# A nanobody against a PilZ domain-containing protein

The binder covers a patch of strands and loops on a PilZ domain-containing protein from Acidobacteriota. This surface offers aromatic rings, prolines, charged side chains and backbone groups available for hydrogen bonding.

Target sequence: MNDSNSRATSEASQRPRSPRVPVEFDLQVEGKDIHGNAFNQSGKATKISRGGATIIVDVEMKLGSVVKLVPPFGSKLDAEVNGSWTDDLDGQRRIGVKLLNADGWFAD

Starting nanobody sequence: EVQLVESGGGLVQPGGSLRLSCAASGFPSDEDFIIGWVRRAPGKGEELVARYITALDLTSYADSVKGRFTISADISKNTAYLQMNSLRVEDTAVYYCAKVLLYVGLGGKTKIYWGQGTLVTVSS

Computed backbone of the complex, before any changes:
Amino acid sequence: MNDSNSRATSEASQRPRSPRVPVEFDLQVEGKDIHGNAFNQSGKATKISRGGATIIVDVEMKLGSVVKLVPPFGSKLDAEVNGSWTDDLDGQRRIGVKLLNADGWFAD
Amino acid sequence: EVQLVESGGGLVQPGGSLRLSCAASGFPSDEDFIIGWVRRAPGKGEELVARYITALDLTSYADSVKGRFTISADISKNTAYLQMNSLRVEDTAVYYCAKVLLYVGLGGKTKIYWGQGTLVTVSS
């Protein structure tokens, strides 16, 4: 899998986004996997910024896919997958996402 | 034992001010969190009044309270606040704080913790 973090960095290269902060909380992820099958699965957010997140979720997804995130503190959000990788240290699959709503985490 | 305790409610005239506090005990200290204030007026449903993600310094307010209410937190005291200014009769409600921990571990589960509420009455 190609390094989608460099793609996300490239999209923000003109003006870097707010730094991501480490967290460790649950949220639901709804979307379609790499085969087009619908899924709804618990993920673990490990980093958040005002406009994005890194999430552990054991689902293969295409870059550019739109998923719905259901955080514990808000309404359902639309987010675009802009990174997908497996971390060498823990072997767990991660996605990077960009929130698509104008109000970010507090959309709606 | 984990507890959220609201305080600072009471009777106030229209145009007045109150400051609500939400003190947490049994939670980890000096950690970021998410806090919200929800109110329930008699015979009405609940309204999310304010939210704050401390780690991002990100706040949100209901339109009905923007410019009048300010949410804040003192992470070192594990306490959140709601400053309510220019109070109106329609602000009369029981106010509840709600807390979500940002750090529950890979094996832990995220929960919303609720206080028991504090009554705010705005009456001439």

Numbering runs sequentially along each chain, without an antibody scheme. The binder's CDR2 loop lies against target Ile48 to Arg50, Phe73, Trp105 and Phe106, and CDR1 also reaches target Phe73. CDR3 follows target Pro22 to Asp26 and meets Lys44 and Pro72.

All structures and binding outcomes here are computed predictions, not measurements. Each variant makes its swaps in the best design so far and is compared with it.

## Around the target's aromatic loops

Q: Binder Tyr52 grazes target Phe106, and binder Ile112 grazes target Pro72. Up, down or flat: how does Y52I with I112D affect binding?

A: Down, and far down in the prediction. The variant has no reliable placement on the target. These residues may support the nanobody's own structure, since their faint contacts hardly explain the loss. The starting design stays.

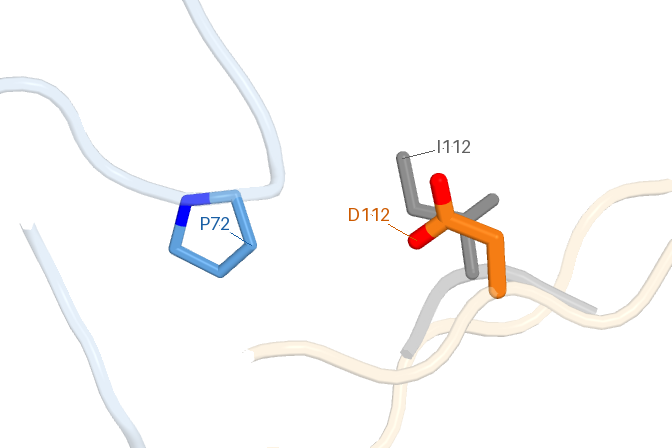
I112D is overlaid on the earlier pose near target Pro72, with the old side chain gray, the new one orange and the target blue. The close-ups each come from a single predicted structure, whose polar contacts are dashed; a bond that most other predictions lack is treated as absent in the text.

Q: Binder Leu56 rests on target Ile48, Ser49 and Arg50, with a backbone hydrogen bond to Arg50. Binder Leu58 lies against target Trp105 and Phe106. Will L56Q with L58Y let the binder engage more strongly?

A: No, predicted engagement is much weaker, and no convincing complex forms. A polar amide and a bulky ring may fit poorly where leucines sat, though neither swap can be singled out.

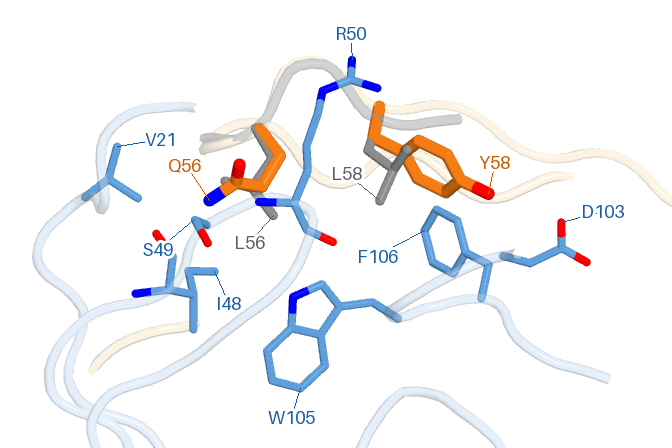
L56Q and L58Y are overlaid on the earlier pose beside target Ile48, Arg50, Trp105 and Phe106.

Q: Binder Arg51 leans on target Phe106. Binder Thr110 hydrogen-bonds to target Asp26 and nestles against it and Pro72. Does R51W with T110H compromise binding?

A: Yes, modelled binding is badly compromised, and the binder's position becomes uncertain. Either new ring could crowd the interface, and histidine may not reproduce threonine's short-reach hydrogen bond.

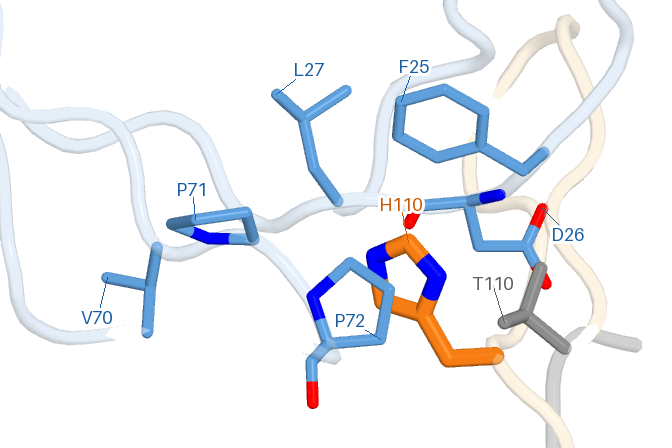
T110H is overlaid on the earlier pose near target Phe25, Asp26 and Pro72.

## CDR3 along the target strand

Q: Binder Tyr103 covers target Pro22 and Val23 and hydrogen-bonds to the Pro22 backbone. Binder Leu106 brushes target Glu24, Lys44, Ile56 and Gln92. In which direction does Y103L with L106F push binding?

A: Downward, by prediction. Both new residues make backbone hydrogen bonds to target Glu24, but the tyrosine's contacts vanish. Packing is also lost between binder Ile53 and target Phe73, and binder Leu56 and target Arg50. The new bonds apparently do not repay these losses.

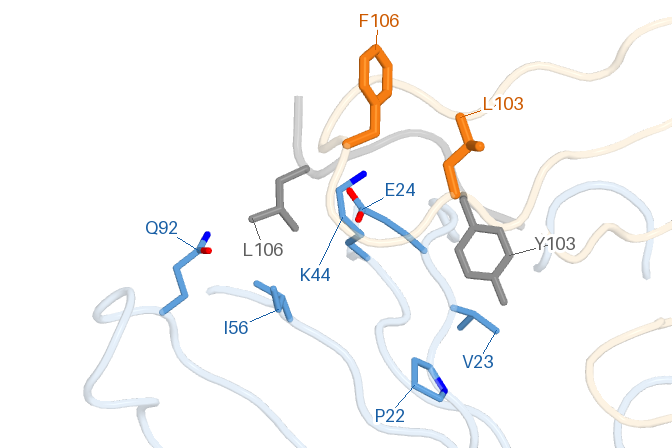
Y103L and L106F appear with target Pro22, Val23, Glu24 and Lys44.

Q: Binder Lys109 only skims target Asp26. Before K109H goes on an order sheet, does it hurt binding?

A: Yes, predicted binding suffers. Histidine skims the same residue, and binder Arg51 gains contact with target Phe73. The contacts do not explain the drop, though losing a positive charge near an aspartate might.

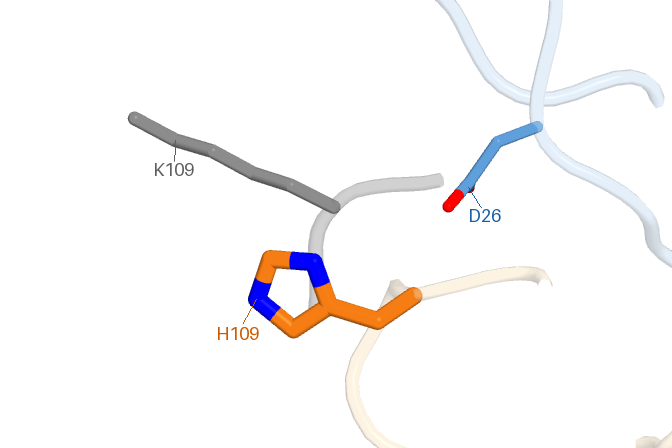
K109H appears beside target Asp26.

Q: Binder Leu102 sits against target Val23 and Phe25, and both it and binder Val104 pair backbone to backbone with target Glu24. Up, down or flat for L102V with V104K?

A: Down, in the model. The binder shifts and both backbone bonds disappear, leaving Val102 against target Glu24 and Lys104 grazing target Val21. Binder Ile34 gains target Phe25, and binder Arg51 and Ala98 gain target Phe73, while binder Ile53 and Thr110 lose target Phe73 and Pro72, respectively. The backbone pairing probably helps hold CDR3 in register.

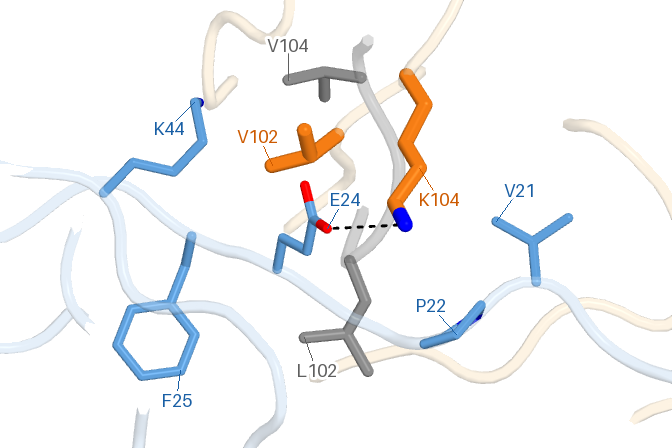
L102V and V104K appear near target Val21, Glu24 and Phe25, with the old binder overlaid on the new pose.

## The rim and the CDR2 face

Q: Binder Glu31 has no lasting target contact, and binder Ala55 just reaches target Val21. Will E31D with A55V let the binder engage more strongly?

A: No, it is predicted to engage far less strongly, with no dependable bound arrangement. Branched valine may need more room than alanine, but the sparse contacts leave the cause open.

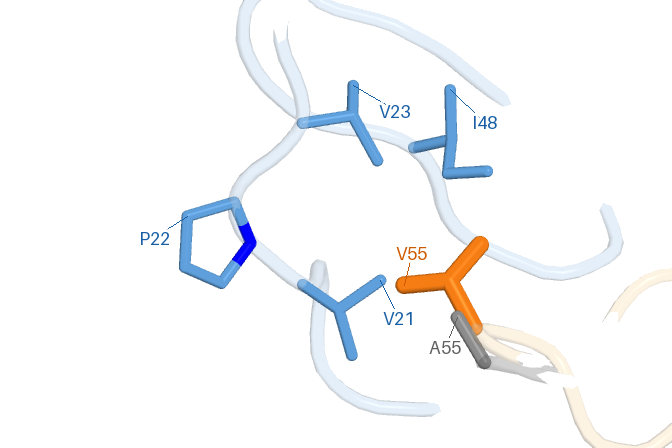
A55V is overlaid on the earlier pose near target Val21, Pro22, Val23 and Ile48.

Q: Binder Leu101 lightly touches target Phe25, while binder Leu106 brushes target Glu24, Lys44, Ile56 and Gln92. Does L101I with L106Y compromise binding?

A: Yes, computed binding is severely compromised, and no trustworthy complex emerges. Both variants with a ring at binder position 106 fare worse, which could reflect crowding, but each carries a second swap.

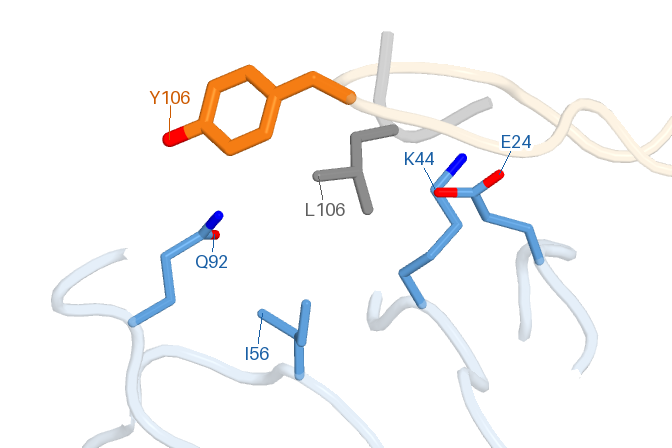
L106Y is overlaid on the earlier pose among target Glu24, Lys44, Ile56 and Gln92.

Q: Binder Tyr52 grazes target Phe106, and binder Leu58 rests on target Trp105 and Phe106. In which direction does Y52W with L58D push binding?

A: Steeply downward in the prediction, leaving the binder without a clear placement. Short, charged aspartate is probably a poor partner for two aromatic rings, and the larger tryptophan may contribute too.

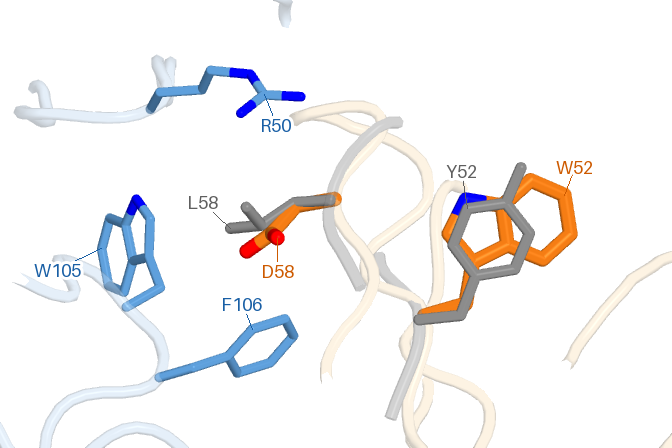
L58D and Y52W are overlaid on the earlier pose by target Arg50, Trp105 and Phe106.

Q: L58I alone changes that same leucine against target Trp105 and Phe106. Before it is ordered, does it hurt binding?

A: Yes, predicted binding suffers greatly, and the model finds no secure fit. Isoleucine matches leucine in size and greasiness but branches closer to the backbone, so shape seems to matter here. The starting design remains the best design so far.

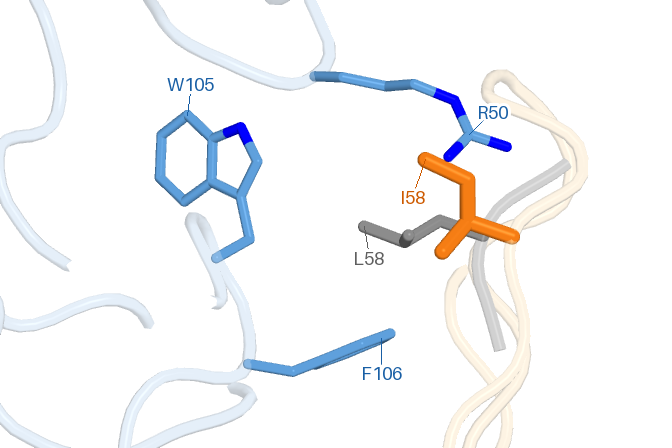
L58I is overlaid on the earlier pose by target Arg50, Trp105 and Phe106.

## Across CDR2 and CDR3

Q: The backbone of binder Gly105 hydrogen-bonds to target Lys44, and binder Lys109 skims target Asp26. Up, down or flat for G105E with K109Y?

A: Sharply down, by prediction, with no credible bound structure. Adding a negative charge and removing a positive one may be unfavorable near target Glu24 and Asp26, both acidic.

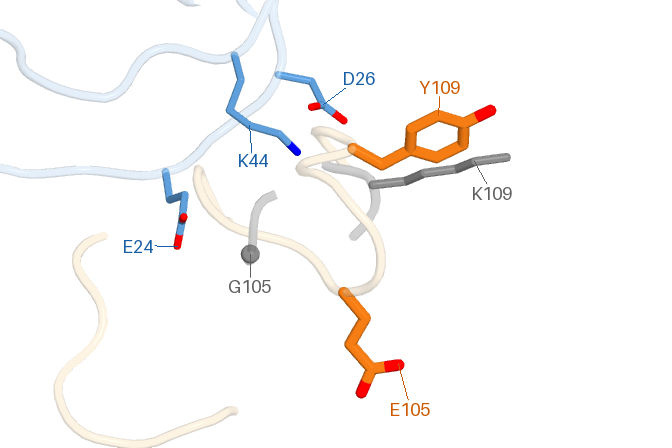
K109Y and G105E are overlaid on the earlier pose near target Glu24, Asp26 and Lys44.

Q: Binder Ile53 contacts target Phe73, Trp105 and Phe106. Binder Tyr103 covers target Pro22 and Val23, bonding to the Pro22 backbone. Will I53M with Y103R let the binder engage more strongly?

A: Yes, more strongly in the model. Met53 lies against target Phe73 and Phe106, and Arg103 keeps target Val23. Binder Ala55 settles onto target Val21, while binder Leu56 loses its packing against target Arg50. Flexible methionine may adapt to the rings, and arginine may suit the acidic strand, but their effects cannot be separated. Both swaps are carried forward.

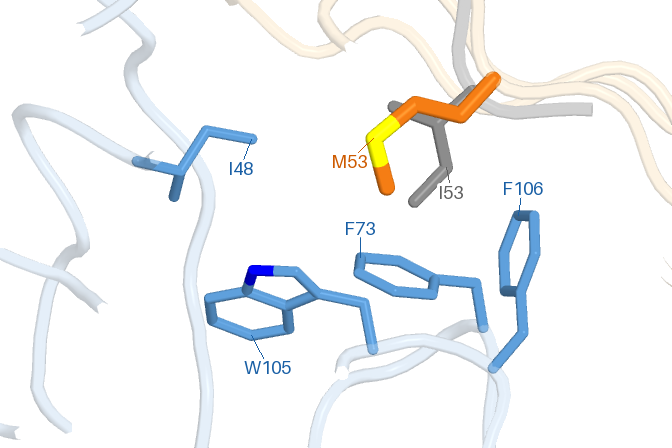
I53M appears among target Ile48, Phe73, Trp105 and Phe106.

Q: Binder Arg103 rests on target Val23, and the backbone of binder Gly105 now bonds to target Glu24. Does R103G with G105L compromise binding?

A: No, predicted binding is about the same. Gly103 only grazes target Glu24, Leu105 presses against it, and binder Gly108 loses its hydrogen bond to target Lys44. The new packing may offset the losses. Neither swap is kept.

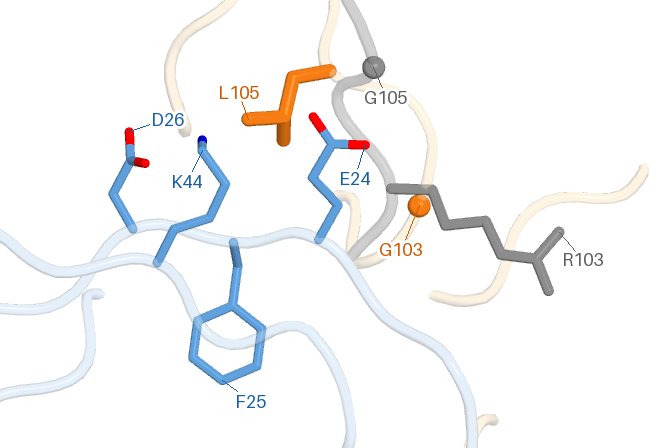
G105L and R103G appear near target Glu24, Asp26 and Lys44, with the old binder overlaid on the new pose.

Q: Binder Leu58 now lies against target Arg50 and Phe106, and binder Gly105 has its backbone bond to target Glu24. In which direction does L58E with G105Y push binding?

A: Downward, as computed. Glu58 keeps both neighbors and adds a salt bridge to target Arg50, but Tyr105 finds no stable contact. Binder Leu48, Arg51 and Ala98 meet target Phe73 as binder Met53 leaves it, and binder Ala55 loses target Val21. The salt bridge seems unable to compensate, and the variant is set aside.

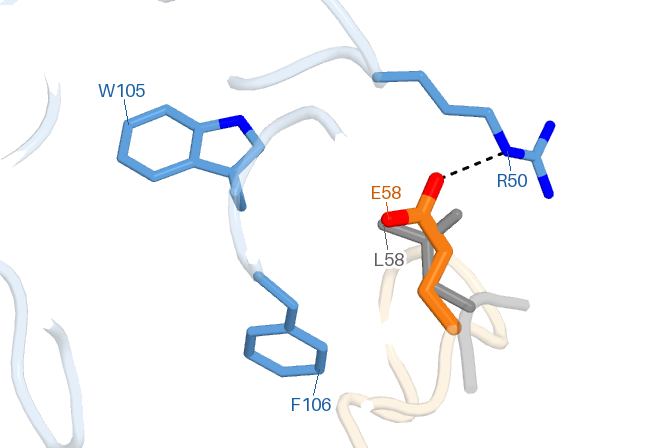
L58E appears with target Arg50, Trp105 and Phe106.

## CDR1 and the base of CDR3

Q: Binder Asp30 makes no steady contact with the target, and binder Leu101 lightly touches target Phe25. Before D30N with L101P goes on an order sheet, does it hurt binding?

A: No, it is predicted to help. Asn30 and Pro101 touch no more than their predecessors, so contacts do not explain the gain. Proline might stiffen CDR3 in a useful shape, or removing a negative charge might help. Both swaps join the best design so far.

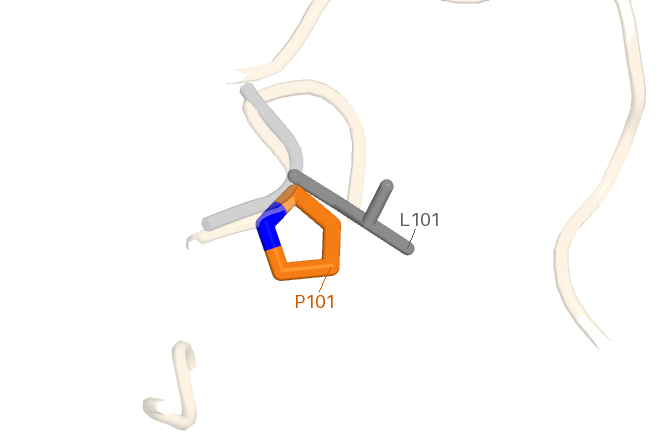
L101P is shown with no target residue close enough to draw.

Q: Binder Ile34 sits against target Phe73. Up, down or flat: how does I34V affect binding?

A: Up, in the prediction. Val34 touches both target Phe73 and Phe106, binder Val100 regains target Pro72, and binder Leu102 reaches target Phe73. Trimming one carbon probably lets the surfaces settle closer together. The swap is kept.

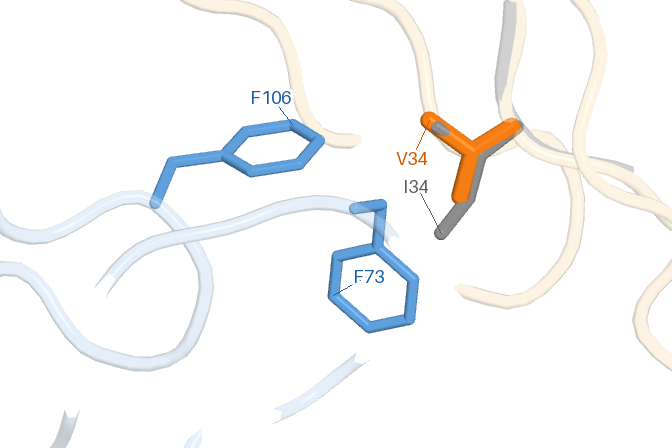
I34V appears beside target Phe73 and Phe106.

Q: Binder Leu102 pairs with the backbone of target Glu24 and rests on target Phe25 and Phe73. Will L102N let the binder engage more strongly?

A: No, expected engagement is far weaker, with no well-defined complex. Polar asparagine is probably a poor substitute for leucine against two phenylalanines, so leucine stays.

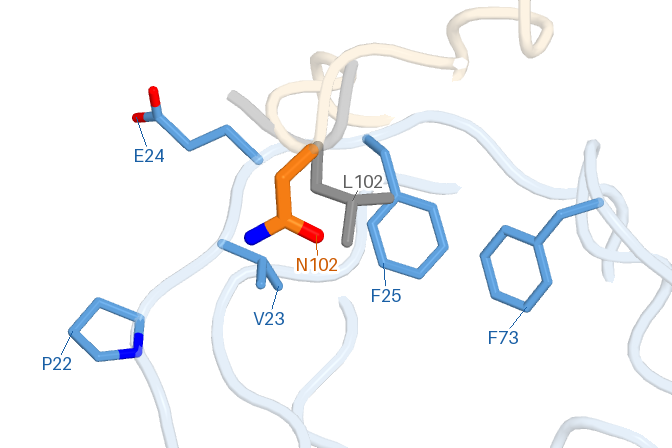
L102N is overlaid on the earlier pose near target Glu24, Phe25 and Phe73.

## The whole interface

The best design overall carries D30N, I34V, I53M, L101P and Y103R. Its predicted binding is far better than the start's, and its interface is modelled with confidence.

Final sequence: EVQLVESGGGLVQPGGSLRLSCAASGFPSNEDFVIGWVRRAPGKGEELVARYMTALDLTSYADSVKGRFTISADISKNTAYLQMNSLRVEDTAVYYCAKVPLRVGLGGKTKIYWGQGTLVTVSS

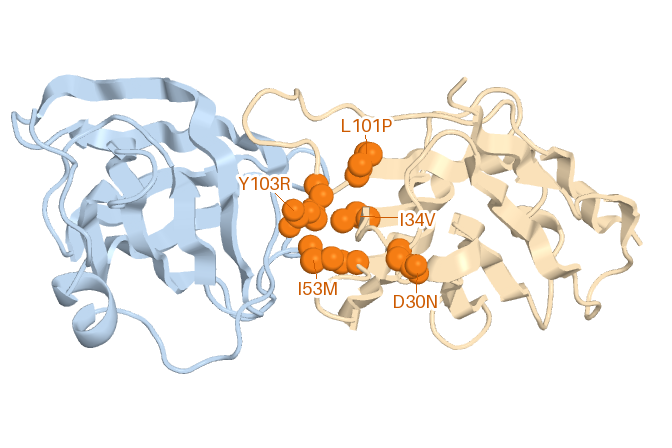
The final complex shows the target in pale blue and the binder in pale orange, with side chains that differ from the start as orange spheres.

The predictions favor well-fitted nonpolar side chains against target Phe73, Trp105 and Phe106. The binder supplies small Val34, flexible Met53 and Leu58, where even isoleucine fares badly. Binder Arg51 hydrogen-bonds to the target backbone there, and binder Leu56 covers target Ile48 and Ser49.

Along the strand, they favor backbone pairing of binder Leu102 and Val104 with target Glu24, with that leucine reaching target Phe25 and Phe73. Small, polar binder Thr110 bonds to target Asp26. Binder Arg103 forms a salt bridge with target Glu24 in the final model, although one variant holds level without the arginine. Among the kept swaps, only I34V is tested alone.

The predictions argue against shorter or polar side chains at binder position 102, replacing Leu58, and giving up Lys109. With less certainty, because the swaps come in pairs, they also disfavor rings at binder positions 105, 106 and 110 and added negative charge beside the target's acidic strand.